Client: My target is dihydrofolate reductase: MITLIACVEMNDGIGDAEGNLLFNYPKDMQHFKSITTGKVVVMGRKTWESLPKKPLPKRKNYVLTTDTSYDAIGAKVVHDIDEILELAKSHDVYIIGGGEVYYQFMEHADKLILTHVHHIDFNARVFFPKVEVREWKLVKATKHEADDKHEHPFTFAFYERKKD

The starting design is an 84-residue minibinder: MILSEKEIDDFLSKVFKGPLAKKHKKAVKKYLTKEEISILGNAAEDKEMLDDGLEVLQKFRDLAGPGNRDAVANIHIALLDIIQ

A model of the two together, with the target as the first chain:
């Protein structure tokens, strides 16, 4: 099972010009943690390097990179998505970024878990792949209002790929 | 259910505020039929119509192009606001 999990603003932005996340929302971090704990997480090199704490605890961490000499202490380094596709036959695999890794796995994804932040961020430079409404059904969503730690309202949205 | 002209204008005024509101309302009326705008308006008040609303929103996004992405975003927010 392959699931893409991301936090997007209303124009599908996920990061700024330096690849940093656009939002630091505690409820989104808890949502992410509650979903991915005990599971496999797959990320690109830049996302791995941006983690304030590596590896993500209580999760099996994979780093996908073309750099054959790359070493990620606490993670398994892979160079071909086929290894992840094989792993997904028997494990719950979560693709956690960045932008290129989301694009590589979109066609293989069974589910999307998107946090929609109700804001247009003009600093966005890295974008999530287009979600085709004809291919994806919104099956659940939970709205959260803005508060002192969350500048804008946001929605946890769960999508499943439509069957033919 | 097809909304009246007044109900459509009320919906669009709820979604679009600020200095670009007139431009955004004009764009919606340019690219969508009265029936399609009614689907958006009904979907913003009835979550059973949400899938129909999202489909119309995707049509608007595809027709109106990148210059209207903030109009698309504001409609998307209005549709998401019906969810608990």
């Amino acid at each position: 099972m392959i699931t893409l999990i991301a936090c997007v603003e209303m124009n599908d932005g996920i990061g700024d010009a330096e690849g940093n996340l656009l939002f630091n929302y505690p409820k989104d971090m808890q949502h992410f943690k509650s979903i991915t704990t005990g599971k496999v997480v797959v990320m690109g090199r830049k996302t791995w390097e941006s983690l304030p704490k590596k590896p993500l605890p209580k999760r099996k961490n994979y780093v996908l990179t073309t750099d054959t000499s790359y070493d990620a202490i606490g993670a398994k380094v892979v160079h071909d998505i086929d290894e992840i596709l094989e792993l997904a036959k028997s494990h719950d695999v979560y693709i956690i970024g960045g932008g290129e890794v989301y694009y590589q796995f979109m066609e293989h994804a069974d589910k999307l878990i998107l946090t929609h932040v109700h804001h247009i961020d003009f600093n966005a430079r890295v974008f999530f792949p287009k979600v085709e409404v004809r291919e994806w059904k919104l099956v659940k969503a939970t709205k959260h209002e803005a508060d002192d730690k969350h500048e804008h309202p946001f929605t946890f949205a769960f999508y499943e790929r439509k069957k033919d | 259910m097809i909304l009246s002209e007044k109900e459509i204008d009320d919906f669009l005024s709820k979604v679009f505020k600020g200095p670009l509101a007139k431009k955004h309302k004009k764009a919606v009326k340019k690219y969508l039929t009265k029936e399609e705008i009614s689907i958006l308006g009904n979907a913003a008040e009835d979550k059973e119509m949400l899938d129909d609303g999202l489909e119309v929103l995707q049509k608007f996004r595809d027709l109106a192009g990148p210059g209207n992405r903030d109009a698309v975003a504001n409609i998307h927010i209005a549709l998401l606001d019906i969810i608990q």

How does it sit?

Consultant: All the structures and binding outcomes here are computed predictions, not measurements. The binder uses its fourth and fifth helices. On the fourth, Gln58 hydrogen-bonds to target Glu132 and the backbone of Val133, while Arg61 and Asp62 form salt bridges with target Asp12 and Lys130. On the fifth, Ala73, His76 and Ile77 gather around target Met10, Leu80 rests against target His116, and Asp81 pairs with target Lys143.

Client: Assume we swap the binder's aspartate 51 to asparagine. Is binding predicted to drop?

Consultant: No, it's predicted to rise sharply. On the fourth helix, Asp51 only grazes Lys137 and Leu138 in a target strand. Asn51 settles against Leu138 and hydrogen-bonds to its backbone. An amide can donate a hydrogen bond where a carboxylate cannot, which probably explains the gain. This becomes the running best.

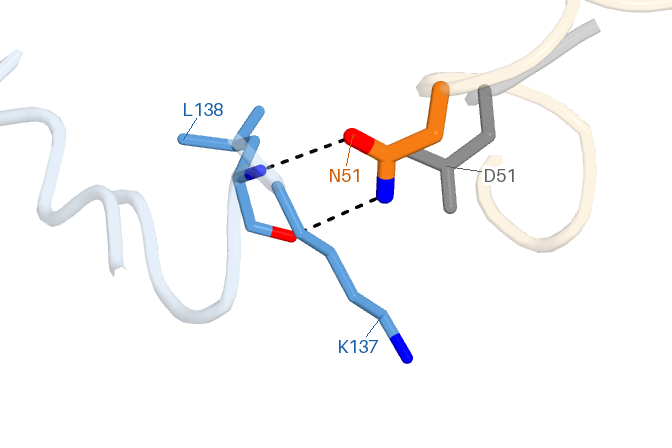
Aspartate 51 to asparagine beside target Lys137 and Leu138, with the old side chain gray, the new one orange and target residues blue. Here and below, any dashes link polar atoms that lie close in one sampled model; the discussion ignores those that don't recur across predictions.

Client: Is it a worse binder than the running best after arginine 61 to lysine and isoleucine 77 to serine?

Consultant: Yes, it's predicted to bind worse, so neither swap is kept. Lys61 preserves the salt bridge to target Asp12, but small, polar Ser77 hardly reaches target Met10 and His118, which isoleucine covers. That lost hydrophobic contact is the likelier cause, though the swaps come together.

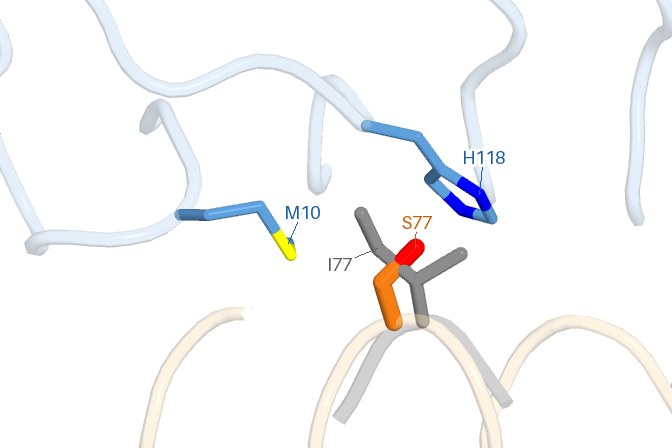
Isoleucine 77 to serine, with target Met10 and His118.

Client: Does isoleucine 83 to asparagine make it a weaker binder?

Consultant: No, predicted binding is about unchanged. At the end of the fifth helix, Ile83 lies against target Ala141, Thr142 and Lys143. Asn83 has no lasting contact, and binder Leu80 loses target His118, so those contacts seem dispensable. The running best keeps isoleucine.

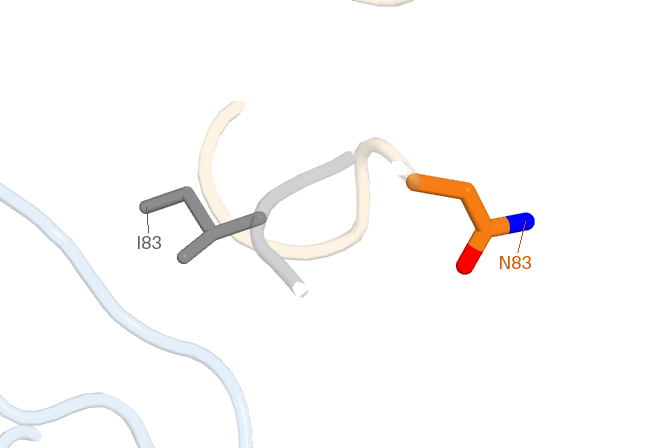
Isoleucine 83 to asparagine, with the old binder laid onto the new pose and no target residue near enough to draw.

Client: Is binding diminished in the asparagine 51 to isoleucine variant?

Consultant: Yes, greatly diminished in the prediction, and the binder has no reliable placement. Isoleucine's side chain cannot hydrogen-bond to the backbone of target Leu138, which suggests that hydrophobic bulk is no substitute for the amide. Asn51 stays.

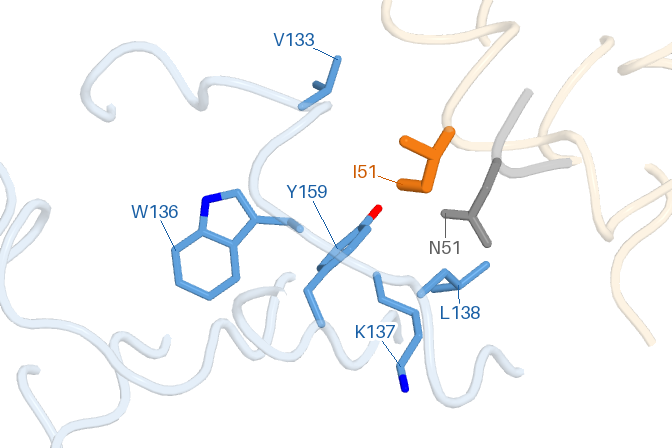
Asparagine 51 to isoleucine, with target Val133, Trp136, Lys137, Leu138 and Tyr159.

Client: I'm thinking about arginine 61 to glutamate, arginine 69 to valine and alanine 73 to leucine. Worth it?

Consultant: Probably not; binding is predicted to fall steeply. Glu61 gives up target Asp12 and pairs with target Lys130, which binder Asp62 loses. Val69 drops arginine's contact with target Asn11, while the larger Leu73 shifts from target Met10 to Asn11, still touching Ile120. Reversing a charge may upset the salt bridges, and leucine may crowd the fifth helix, but this round cannot separate the causes. None is kept.

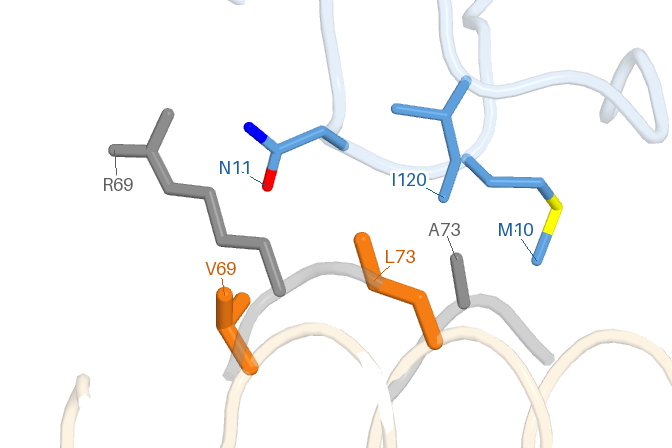
Alanine 73 to leucine and arginine 69 to valine, with target Met10, Asn11 and Ile120.

Client: Does the glutamine 84 to valine variant enhance binding?

Consultant: No, predicted binding is essentially unaltered. Gln84, the binder's last residue, only skims target Ala141, Thr142 and Lys143, and valine skims Lys143 alone. Hydrogen bonds appear from binder Gln58 to target Glu132 and from binder Asp81 to Lys143, without evident benefit. Gln84 stays.

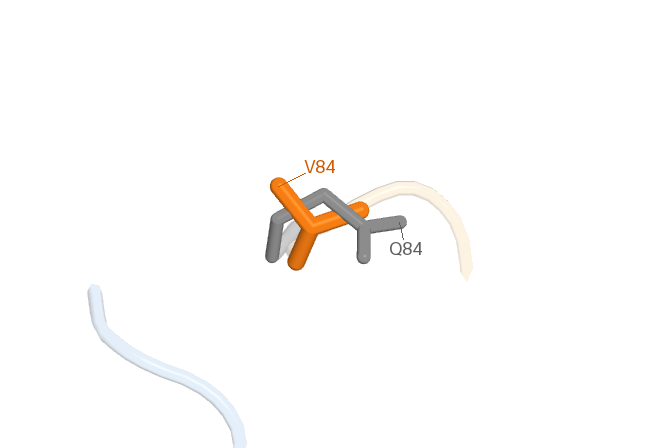
Glutamine 84 to valine, with no target residue near enough to draw.

Client: Assume asparagine 51 to tyrosine and glutamine 84 to alanine go in together. Is binding predicted to drop?

Consultant: Yes, it's predicted to drop a long way, leaving no trustworthy pose. Tyrosine replaces the small amide at target Leu138 with a bulky ring. Since position 84 tolerates valine, I suspect the tyrosine more than the alanine. Both are set aside.

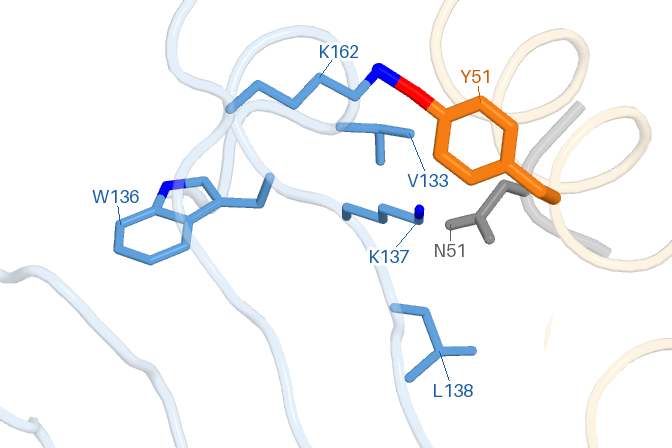
Asparagine 51 to tyrosine, with target Val133, Trp136, Lys137, Leu138 and Lys162.

Client: Is it worse than the running best after leucine 50 to glutamate, alanine 73 to glutamate and isoleucine 77 to valine?

Consultant: Yes, it's predicted to bind far worse, so none carries forward. In the running best, Leu50 touches target Leu138, Ala73 nestles against target Met10 and Ile120, and Ile77 covers target Met10 and His118. The variant's placement is too uncertain to read contacts from. Putting negative charges against hydrophobic residues is plausibly costly, though no single swap can be blamed.

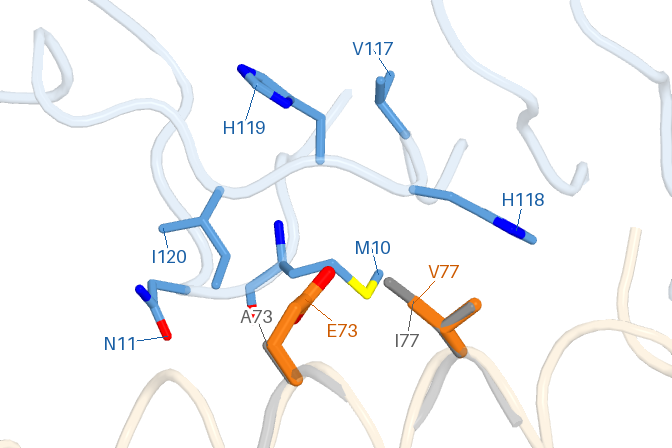
Alanine 73 to glutamate and isoleucine 77 to valine, laid onto the earlier pose near target Met10, Asn11, His118 and Ile120.

Client: Do leucine 50 to phenylalanine and leucine 80 to phenylalanine make it a weaker binder?

Consultant: Yes, much weaker by prediction. Phe50 still meets target Leu138, and Phe80 keeps target His116 and Thr155 while losing His118. However, binder Asn51 and Leu54 both lose hold of Leu138, backbone hydrogen bond included. The larger rings may lever the fourth helix off that strand. Both leucines stay.

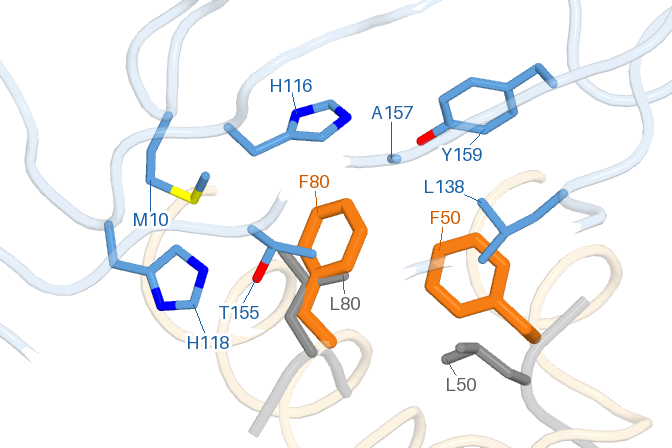
Leucine 80 to phenylalanine and leucine 50 to phenylalanine, with target residues including His116, His118, Leu138 and Thr155.

Client: Is binding diminished in the aspartate 62 to tryptophan variant?

Consultant: Yes, predicted binding is diminished. Asp62 on the fourth helix pairs with Lys130 in a target loop, whereas uncharged tryptophan finds no stable partner. The salt bridge appears to be worth having, and Asp62 remains.

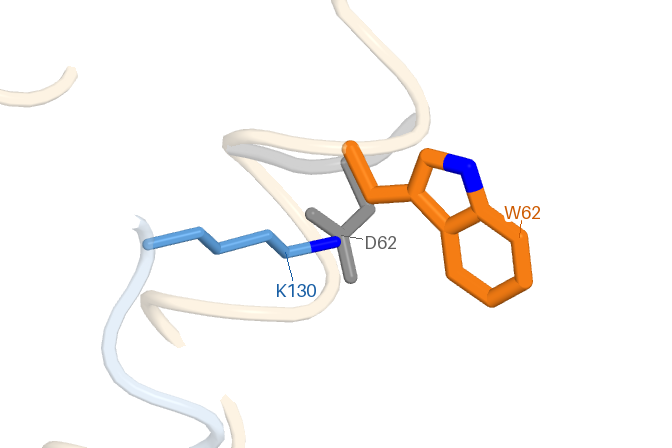
Aspartate 62 to tryptophan, with target Lys130.

Client: I'm thinking about glutamate 55 to tyrosine. Worth it?

Consultant: Not for binding; little change is expected. Glu55 on the fourth helix leans on target Val133, and tyrosine leans on neighboring Arg134 instead. It looks like an even trade, so the running best stands.

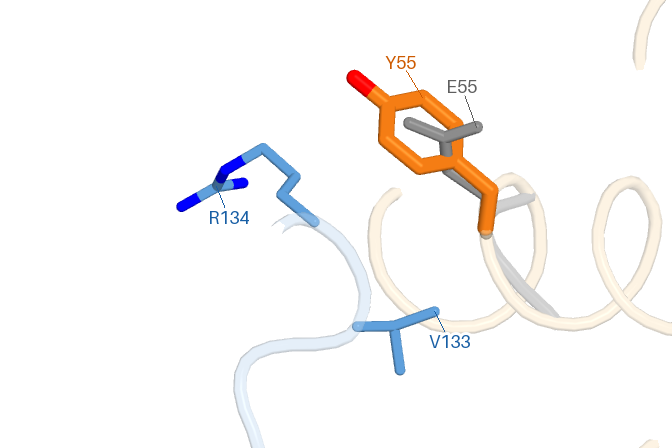
Glutamate 55 to tyrosine, with target Val133 and Arg134.

Client: Does leucine 54 to isoleucine with isoleucine 83 to serine enhance binding?

Consultant: No, it greatly reduces predicted binding, and neither is kept. Ile54 retains target Leu138 and adds Val133. Ser83 exchanges contact with target Ala141, Thr142 and Lys143 for a hydrogen bond to the Lys143 backbone. These contacts don't explain the fall. Since position 83 tolerates asparagine, Ile54 may be responsible, as branching near the backbone suits a helix less well.

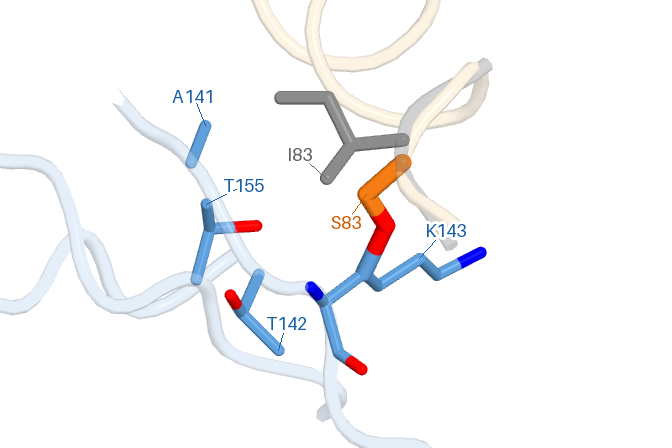
Isoleucine 83 to serine, with target Ala141, Thr142, Lys143 and Thr155.

Client: Assume asparagine 51 to tyrosine is introduced alone. Is binding predicted to drop?

Consultant: Yes, it's predicted to drop heavily, with no dependable pose. Tyrosine therefore does the damage without any swap at position 84. Like aspartate and isoleucine, it lacks the amide that bonds to the backbone of target Leu138, the likely common cause. Asn51 stays.

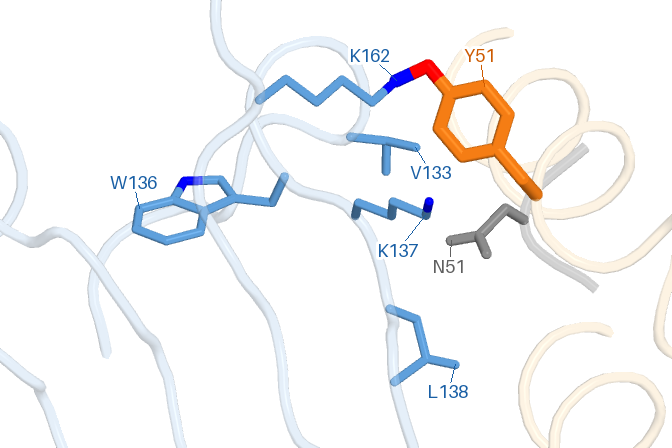
Asparagine 51 to tyrosine alone, with target Val133, Trp136, Lys137, Leu138 and Lys162.

Client: Is it a worse binder than the running best after aspartate 81 to glycine?

Consultant: No, it's predicted to bind about the same. Glycine forfeits the fifth helix's salt bridge to target Lys143, while binder Gln58 gains a hydrogen bond to target Glu132. Either the bridge contributes little or the new bond may offset it. Asp81 is retained.

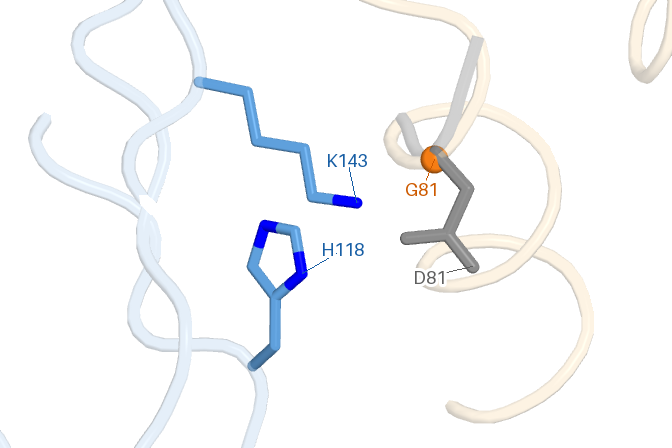
Aspartate 81 to glycine, with target His118 and Lys143.

Client: Do arginine 69 to alanine and aspartate 70 to glutamine make it a weaker binder?

Consultant: No, a much stronger one is predicted, and both join the running best. Early in the fifth helix, Arg69 rests on target Asn11 and Asp70 on target Ile120. Afterward, Ala69 just brushes those two, and Gln70 brushes target Ile120 and Phe122. Such light contacts don't account for the gain. Shedding charge and bulk beside a partly hydrophobic patch may help, but neither swap can be credited alone.

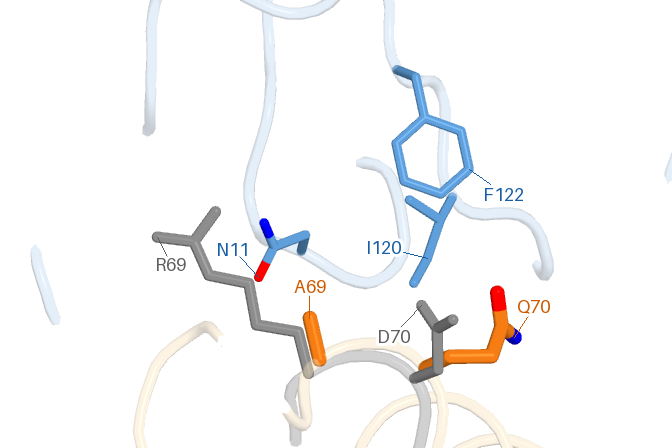
Arginine 69 to alanine and aspartate 70 to glutamine, with target Asn11, Ile120 and Phe122.

Client: Is binding diminished with leucine 50 to valine, arginine 61 to lysine and isoleucine 83 to methionine?

Consultant: No, predicted binding is enhanced, and all three carry forward. Val50 eases away from target Leu138, Lys61 keeps the bridge to target Asp12, and Met83 leaves target Ala141 through Lys143 for Leu138 and Val139. Binder Asn51 also gains target Lys137, and binder Gln84 bonds to the Lys143 backbone, although binder Gln58 loses its bond to target Val133. Flexible methionine may use room that valine frees, but the credit belongs to the set.

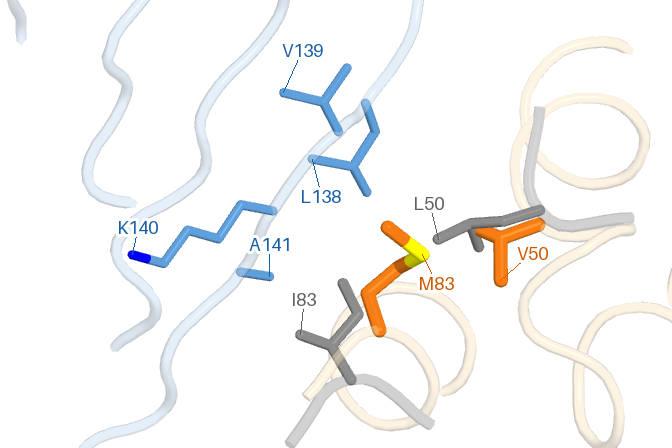
Isoleucine 83 to methionine and leucine 50 to valine, with the old binder laid onto the new pose beside target Leu138, Val139, Lys140 and Ala141.

Client: Does combining isoleucine 77 to valine, leucine 80 to phenylalanine and glutamine 84 to aspartate enhance binding?

Consultant: No, it reduces predicted binding, so the running best stands. Val77 still touches target Met10 and His118, and Phe80 adds target Leu138 to His116 and Thr155. Asp84 moves to target Thr142, losing the bond to the Lys143 backbone. That loss or a poorer hydrophobic fit could be responsible; this round doesn't distinguish them.

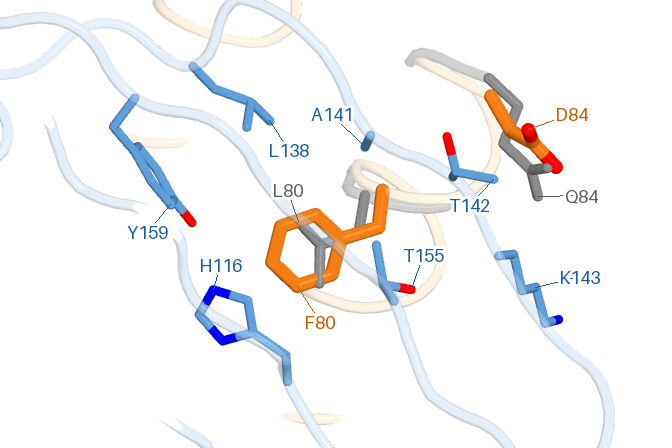
Leucine 80 to phenylalanine and glutamine 84 to aspartate, with target residues including His116, Leu138, Thr142, Lys143 and Thr155.

Client: Which design comes out best overall?

Consultant: The one with Val50, Asn51, Lys61, Ala69, Gln70 and Met83. It is predicted to bind far better than the start, with a confidently modelled interface: MILSEKEIDDFLSKVFKGPLAKKHKKAVKKYLTKEEISILGNAAEDKEMVNDGLEVLQKFKDLAGPGNAQAVANIHIALLDIMQ

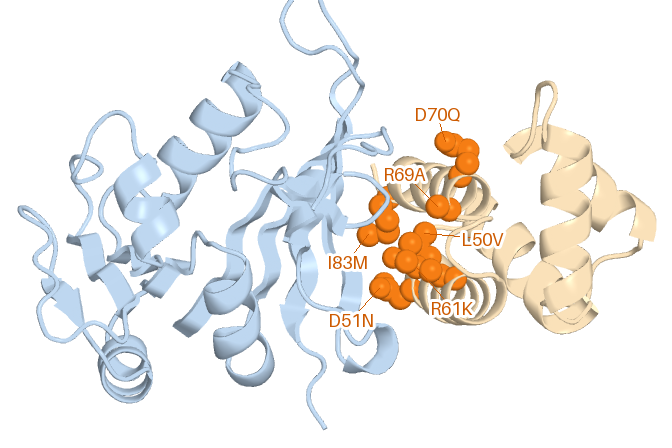
The whole final complex, with the target pale blue, the binder pale orange and side chains that differ from the start as orange spheres.

Client: So what does this target want from a binder?

Consultant: The predictions most clearly favor asparagine at binder position 51, bonded to the backbone of target Leu138, with binder Leu54 alongside. They also favor an acid at 62 for target Lys130 and, less certainly, a positive charge at 61 for target Asp12.

On the fifth helix, the evidence comes from combined swaps. It favors small Ala73 and hydrophobic Ile77 over target Met10, Leu80 against target His116 and Thr155, uncharged Ala69 and Gln70 near target Ile120, and Met83 reaching target Leu138 and Val139. Binder positions 55, 81, 83 and 84 each tolerate the single swap tried there.

The predictions argue against aspartate, isoleucine or tyrosine at 51 and tryptophan at 62. They also disfavor combinations that put glutamate at 50, 61 or 73, isoleucine at 54, leucine at 73, a smaller residue at 77, or phenylalanine at 50 or 80.